The site on this archaeal S-adenosylmethionine decarboxylase poses a mixed chemical problem. A helix bearing two glutamates lies beside a loop rich in isoleucine, alanine and proline, so a binder has to cover nonpolar surface while also accommodating charges and exposed backbone groups.

Target sequence: MYFQTVILYCQVNEIPTPQEAESLLLQISERLSLIAIAPPEVFIYPHPERAYLIILPIGQSHLSFETWPETRTIRILIDSCKEIDVSILKEEIVKYFSTQTLKIEEMVTRWP

Starting binder, a 91-residue minibinder: GKMSKRELRLLKQFHRQQKRVRKTLKKMLKEAGGNDEEIKDLIDEAEDLIDEMQEWIDDGENGSENYDPKEYKKLMKRVAKVARKIARILQ

Modelled complex:
Amino acid sequence: MYFQTVILYCQVNEIPTPQEAESLLLQISERLSLIAIAPPEVFIYPHPERAYLIILPIGQSHLSFETWPETRTIRILIDSCKEIDVSILKEEIVKYFSTQTLKIEEMVTRWP
Amino acid sequence: GKMSKRELRLLKQFHRQQKRVRKTLKKMLKEAGGNDEEIKDLIDEAEDLIDEMQEWIDDGENGSENYDPKEYKKLMKRVAKVARKIARILQ
């Protein structure tokens, strides 16, 4: 069984609103040919002020979008049982945020 | 009441997804020689849902006051159910 986890960290000039991030996450899922199987869900943290988590369930996995306003950081996590084209993810993020400050971590496992 | 901007945006994004997966299902049916009843049924479900979603989108864009949030929630549950069926087939 194939498993892939992709984590992207990005420092941005302005943290998107939850609504903007919802739309972006669905756009990323579309570009990666993933199938969202439920509407995204937004969780707003009480601290730090208005940091949030968005979870988008996809076929047999999920995407998430988290923010840290204090450092203007976003983190996108993709768990997938299908191969993820990381270059597409990077392209979407660089295009959306017009940024070059990013880091991508990737883990691929076959089990058993 | 009126459909919220968020509800309309999500509906549009899932409508686009539904059209994309219908296209993929039609390609799979063609590659199977037109002879897969499960795929045919899913295409029919997808087409019905696409048409219904378009009607809701049109109403939301026109500011219809006939919006019922309970019915919107039922529609989105159907969208999710059909998406799960299709994801199982395409995986």

The binder's first helix ran along both features. Its R6 and R9 formed salt bridges with target E22, and its R16 with target E30. Binder F14 lay against target L26, A36, A38 and P39, while binder Q17 and R20 hydrogen bonded to the loop backbone. The third helix covered target I35 and I37. All structures and outcomes here were computed, with a structure prediction rather than an experiment deciding each comparison.

In the first trial, F14M+A80N was predicted to bind far worse than the start. The variant could not be placed reliably on the target. It had traded a broad aromatic ring for a flexible chain and put a polar amide near target I37 and A38, and either could have disturbed the nonpolar fit.

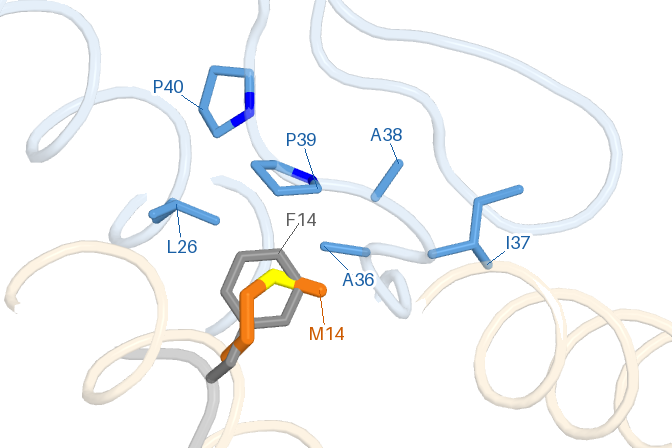
Binder F14M near target L26 and A36 to P40, with the old side chain gray, the new one orange and target residues blue. These views use one predicted model apiece and draw its polar contacts as dashes; the text goes by what most predictions agree on, which may be fewer bonds.

S4T+A80Y was computed to be favorable and became the running best. Binder A80 had only grazed target I37 and A38, whereas the tyrosine lay across both and reached P39, as binder F14 gave up A38 and P39. Binder R84 also gained a hydrogen bond to the target I37 backbone, and R9 one to target S23. Position 4 stayed off the interface, so the ring covering the loop is the likelier cause, although it was not tested alone.

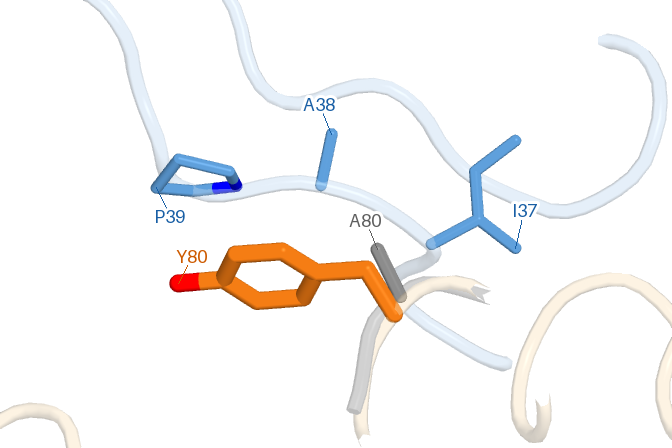
Binder A80Y with target I37, A38 and P39.

The third trial, Q17L+R20W, was predicted to bind much worse than the running best. The binder's leucine still touched target A36 and its tryptophan met S33 and I35, but the hydrogen bonds to the backbone of target A36 and L34 were gone. Binder V21 and L90 also left target I35. Extra hydrophobic bulk was apparently no replacement for side chains that satisfied the loop's backbone.

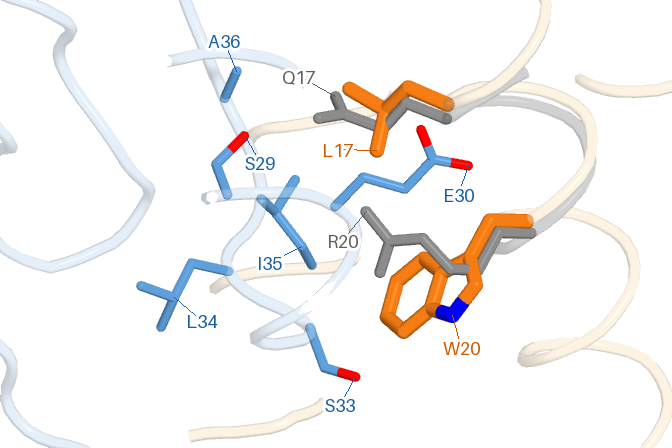
Binder Q17L and R20W with target S29, E30 and S33 to A36.

A large loss in predicted binding came with R9Q+L10G. Binder R9 had paired with target E22 and hydrogen bonded to S23, but the glutamine merely brushed target Q27. Glycine, which also tends to destabilize helices, left nothing where binder L10 had met target P40. Binder R6 and Q13 lost hydrogen bonds too, suggesting that this end of the helix had shifted.

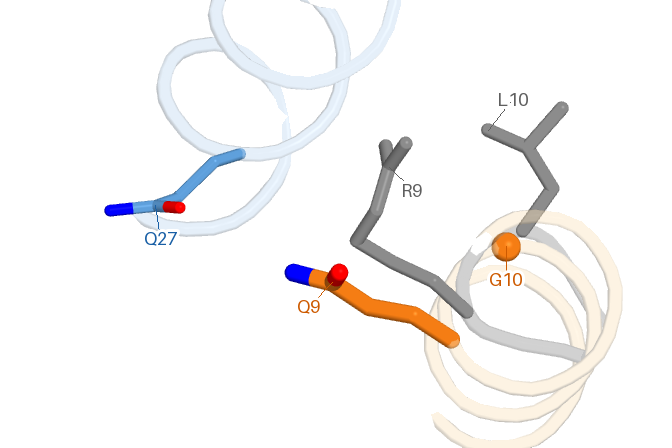
Binder R9Q and L10G near target Q27, with the old binder laid onto the new pose.

Y80E+Q91L was computed to be strongly unfavorable. No dependable binding mode emerged, so only the old contacts can be read. A carboxylate would be a poor substitute for the binder's ring over target I37, A38 and P39, though the loss of its terminal glutamine beside target G59 and K82 may have contributed.

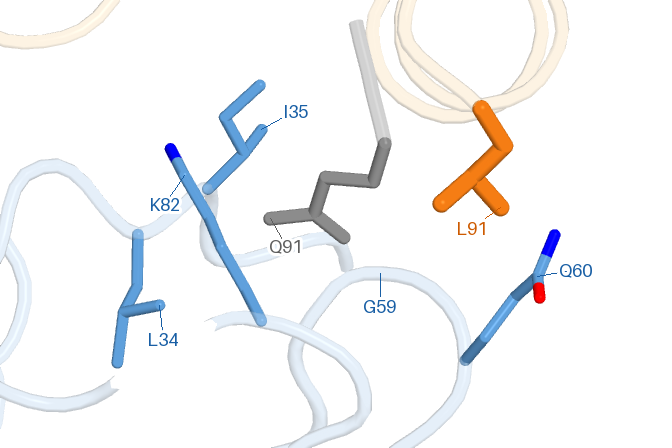
Binder Q91L near target L34, I35, G59, Q60 and K82, with the variant laid onto the earlier pose.

In the sixth trial, F14D+R20Y was predicted to bind far worse. Again the position of the binder was uncertain. Aspartate brought a charge where phenylalanine had rested on target L26 and A36, and tyrosine replaced the arginine that bonded to the target L34 backbone. Both are plausible liabilities.

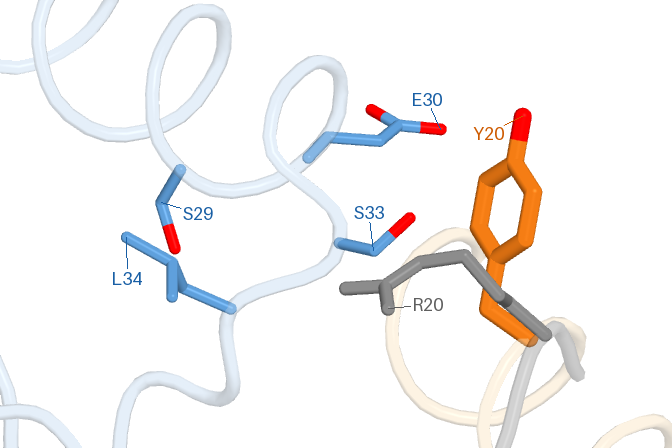
Binder R20Y near target S29, E30, S33 and L34, with the variant laid onto the earlier pose.

For A87H+Q91H, the computed effect was highly unfavorable. Binder A87 had sat against target I35, whereas the histidine went to target G59 and bonded to its backbone. Binder H91 only skimmed target Q60, L90 came off target I35, and R20 lost its side-on contact with target S33. The new hydrogen bond seemingly did not pay for the poorer coverage of I35.

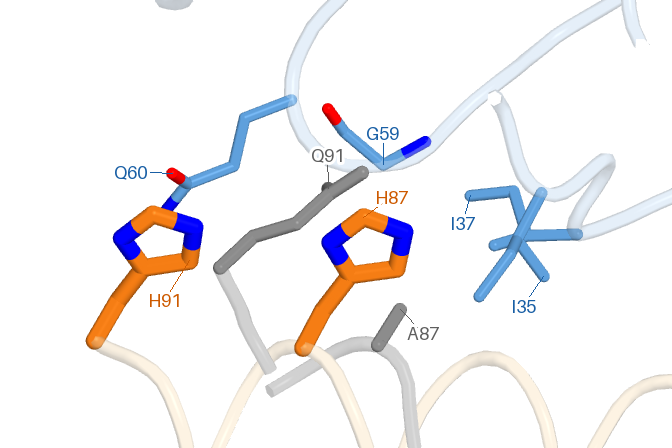
Binder A87H and Q91H with target I35, I37, G59 and Q60, with the old binder laid onto the new pose.

R84L+Q91E left predicted binding essentially unchanged and was not kept. The binder's leucine stayed against target I37 without the arginine's backbone hydrogen bond, and its glutamate exchanged target G59 and K82 for a hydrogen bond to Q60. Binder L90 lost target I35. Unless gains and losses cancelled, nonpolar contact was sufficient at position 84.

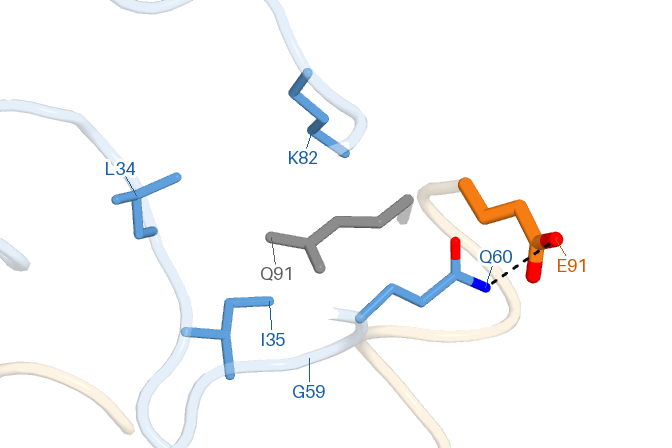
Binder Q91E with target L34, I35, G59, Q60 and K82.

The ninth trial, R9H+R20A, was predicted to bind worse. Binder H9 retained a hydrogen bond to target S23 but not the salt bridge with E22, and alanine was too short to reach target S33 or the L34 backbone. With two arginines removed together from an acidic face, the cost could not be assigned to one.

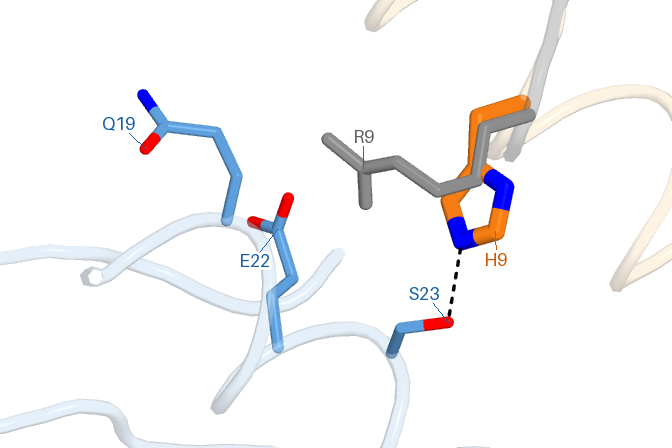
Binder R9H with target Q19, E22 and S23.

Q13A+N35D was predicted to bind better and took over as the running best. Binder A13 kept the contact with target L26 but shed the glutamine's hydrogen bond to the S23 backbone, and binder F14 slipped off L26. Binder position 35, in a loop, did not engage the target before or after. The contacts do not explain the gain, though alanine's preference for helices may have helped.

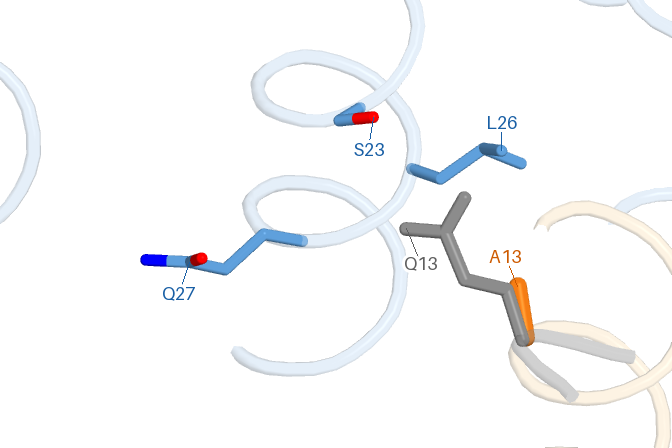
Binder Q13A with target S23, L26 and Q27.

Next, Q18M+R84K was computed to be favorable, and both substitutions were carried forward. Binder position 18 made no lasting contact with either side chain. Binder K84 lay against target I37, presumably through its methylene groups, and lacked the arginine's backbone hydrogen bond. As with leucine earlier, that bond looked dispensable, but the source of the improvement remained unclear.

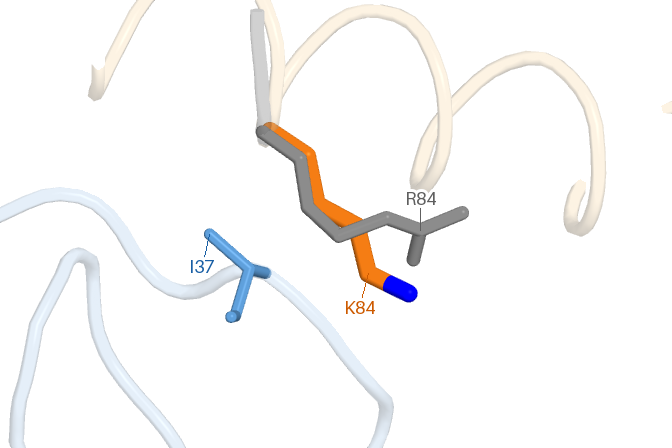
Binder R84K with target I37.

With R6Q+A83I, the design was predicted to bind much worse. Binder R6 had linked the two parts of the site, pairing with target E22 and bonding to the P40 backbone. Glutamine kept a neutral hydrogen bond to E22 and touched Q19, while binder R9 lost its E22 salt bridge and L10 moved from target P40 to P39. Binder R16 gained a salt bridge to target E30, but E22 had lost both of its own. That is a plausible cause, although the bulkier binder I83, still against target I37, may have crowded the interface.

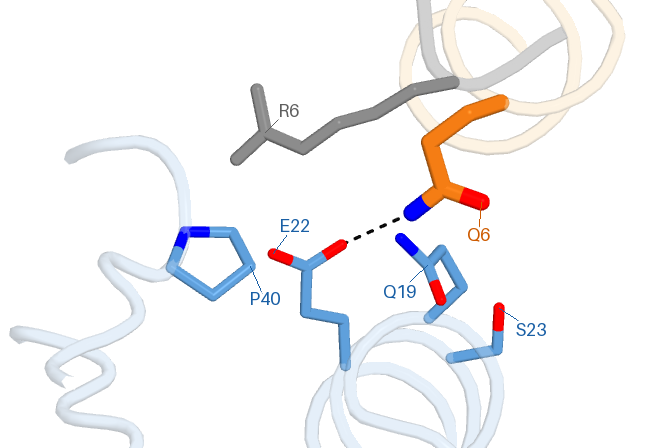
Binder R6Q with target Q19, E22, S23 and P40.

The thirteenth trial, I86M+A87M, was computed to be unfavorable. Binder M87 retained target I35 and extended to G59 and Q60, but M86 lost the isoleucine's faint contact with I35, and binder L90 left it as well. Together with the histidine variant, this suggested that position 87 had little room for a larger side chain.

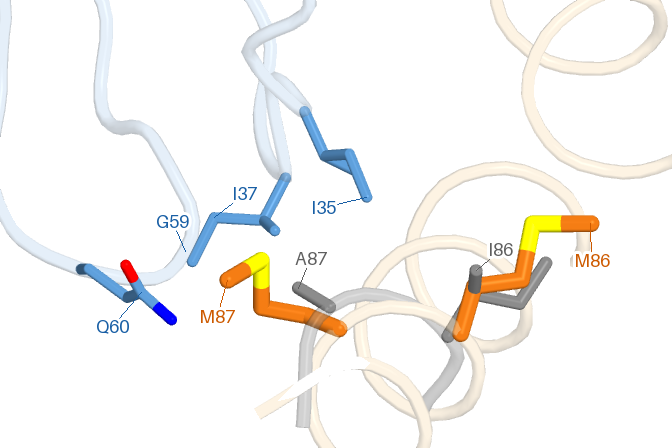
Binder I86M and A87M with target I35, I37, G59 and Q60.

F14Y+Y80L was predicted to bind worse. Binder Y14 gained a hydrogen bond to the target A38 backbone and kept A36, but no longer met L26 as F14 did in the running best. Binder L80 touched the same three loop residues as the tyrosine, while A83 lost target I37. The pair probably covered the nonpolar surface less snugly.

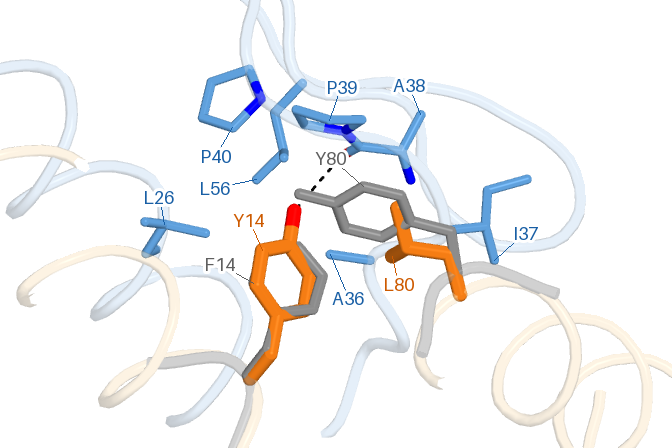
Binder F14Y and Y80L with target L26, A36 to P40 and L56.

K5P+Y67V was computed to be neutral, so the running best stood. Neither binder position engaged the target before or after. Proline often disrupts a helix, but this one lay at the very start of the first, where it is usually tolerated.

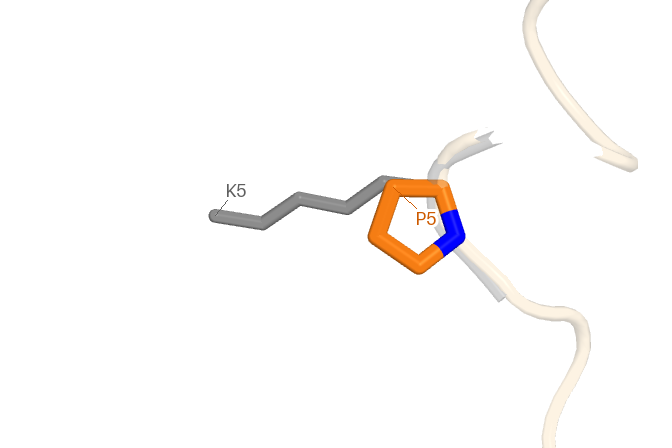
Binder K5P, with no target residue near enough to draw.

The design with R9Y+L90E was predicted to bind about as well as the running best and was not adopted. Binder Y9 replaced the salt bridge to target E22 with a hydrogen bond and lay against E22 and L26. Binder E90 left target I35 for a salt bridge with K82. Each position apparently traded one useful interaction for another, so arginine was not the only option at position 9.

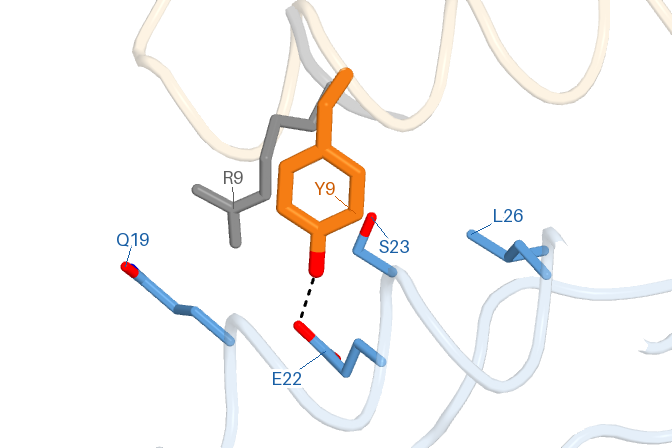
Binder R9Y with target Q19, E22, S23 and L26.

L10I+L90D made no appreciable difference to predicted binding and was likewise set aside. Binder I10 only brushed target E22, P39 and P40, where leucine had rested on P40. Binder D90 kept target I35 and added a salt bridge to K82, which may have offset the looser fit.

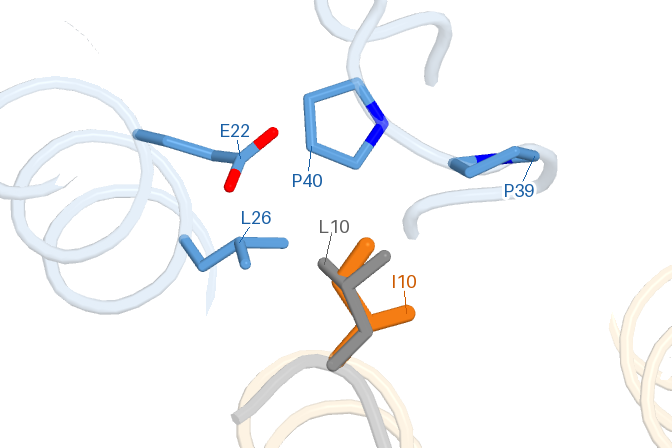
Binder L10I with target E22, L26, P39 and P40.

The best design overall came from the eleventh trial and carried S4T+Q13A+Q18M+N35D+A80Y+R84K. It was predicted to bind far better than the start, with a confidently modelled interface.

Final binder: GKMTKRELRLLKAFHRQMKRVRKTLKKMLKEAGGDDEEIKDLIDEAEDLIDEMQEWIDDGENGSENYDPKEYKKLMKRVYKVAKKIARILQ

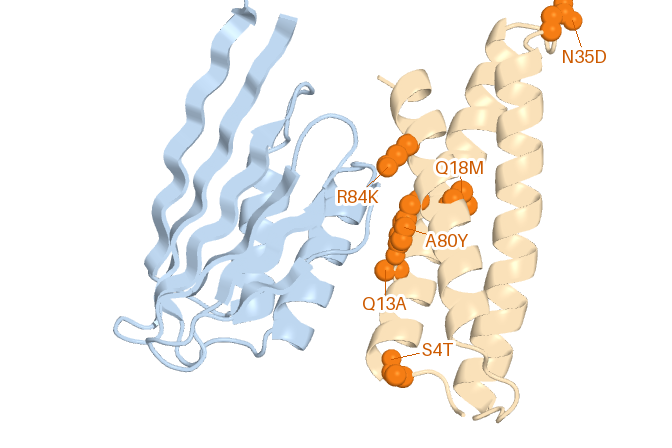
The final complex, with the target pale blue, the binder pale orange and side chains that differ from the start as orange spheres.

Since the substitutions came in pairs, the preferences at single positions are inferences. The predictions favor nonpolar coverage of the target's loop, with tyrosine at binder position 80 over target I37 to P39, phenylalanine at 14 against target L26 and A36, and a leucine-like side chain at 10 by target P40. Small alanines suited binder positions 13, 83 and 87, while 84 seemed to need only an aliphatic stretch against target I37.

Around that patch, the predictions favor specific polar partners: binder R6 for target E22 and the P40 backbone, Q17 for the target A36 backbone, and R20 for target E30 and the backbone of S33 and L34. Binder position 9 accepted arginine or tyrosine, both reaching target E22, and position 90 tolerated an acid near target K82. The changes to avoid, on these predictions, are acidic or small polar residues at binder positions 14 and 80, added bulk at 83 and 87, and replacements that strip target E22 of its salt bridges or the loop backbone of its hydrogen bonds.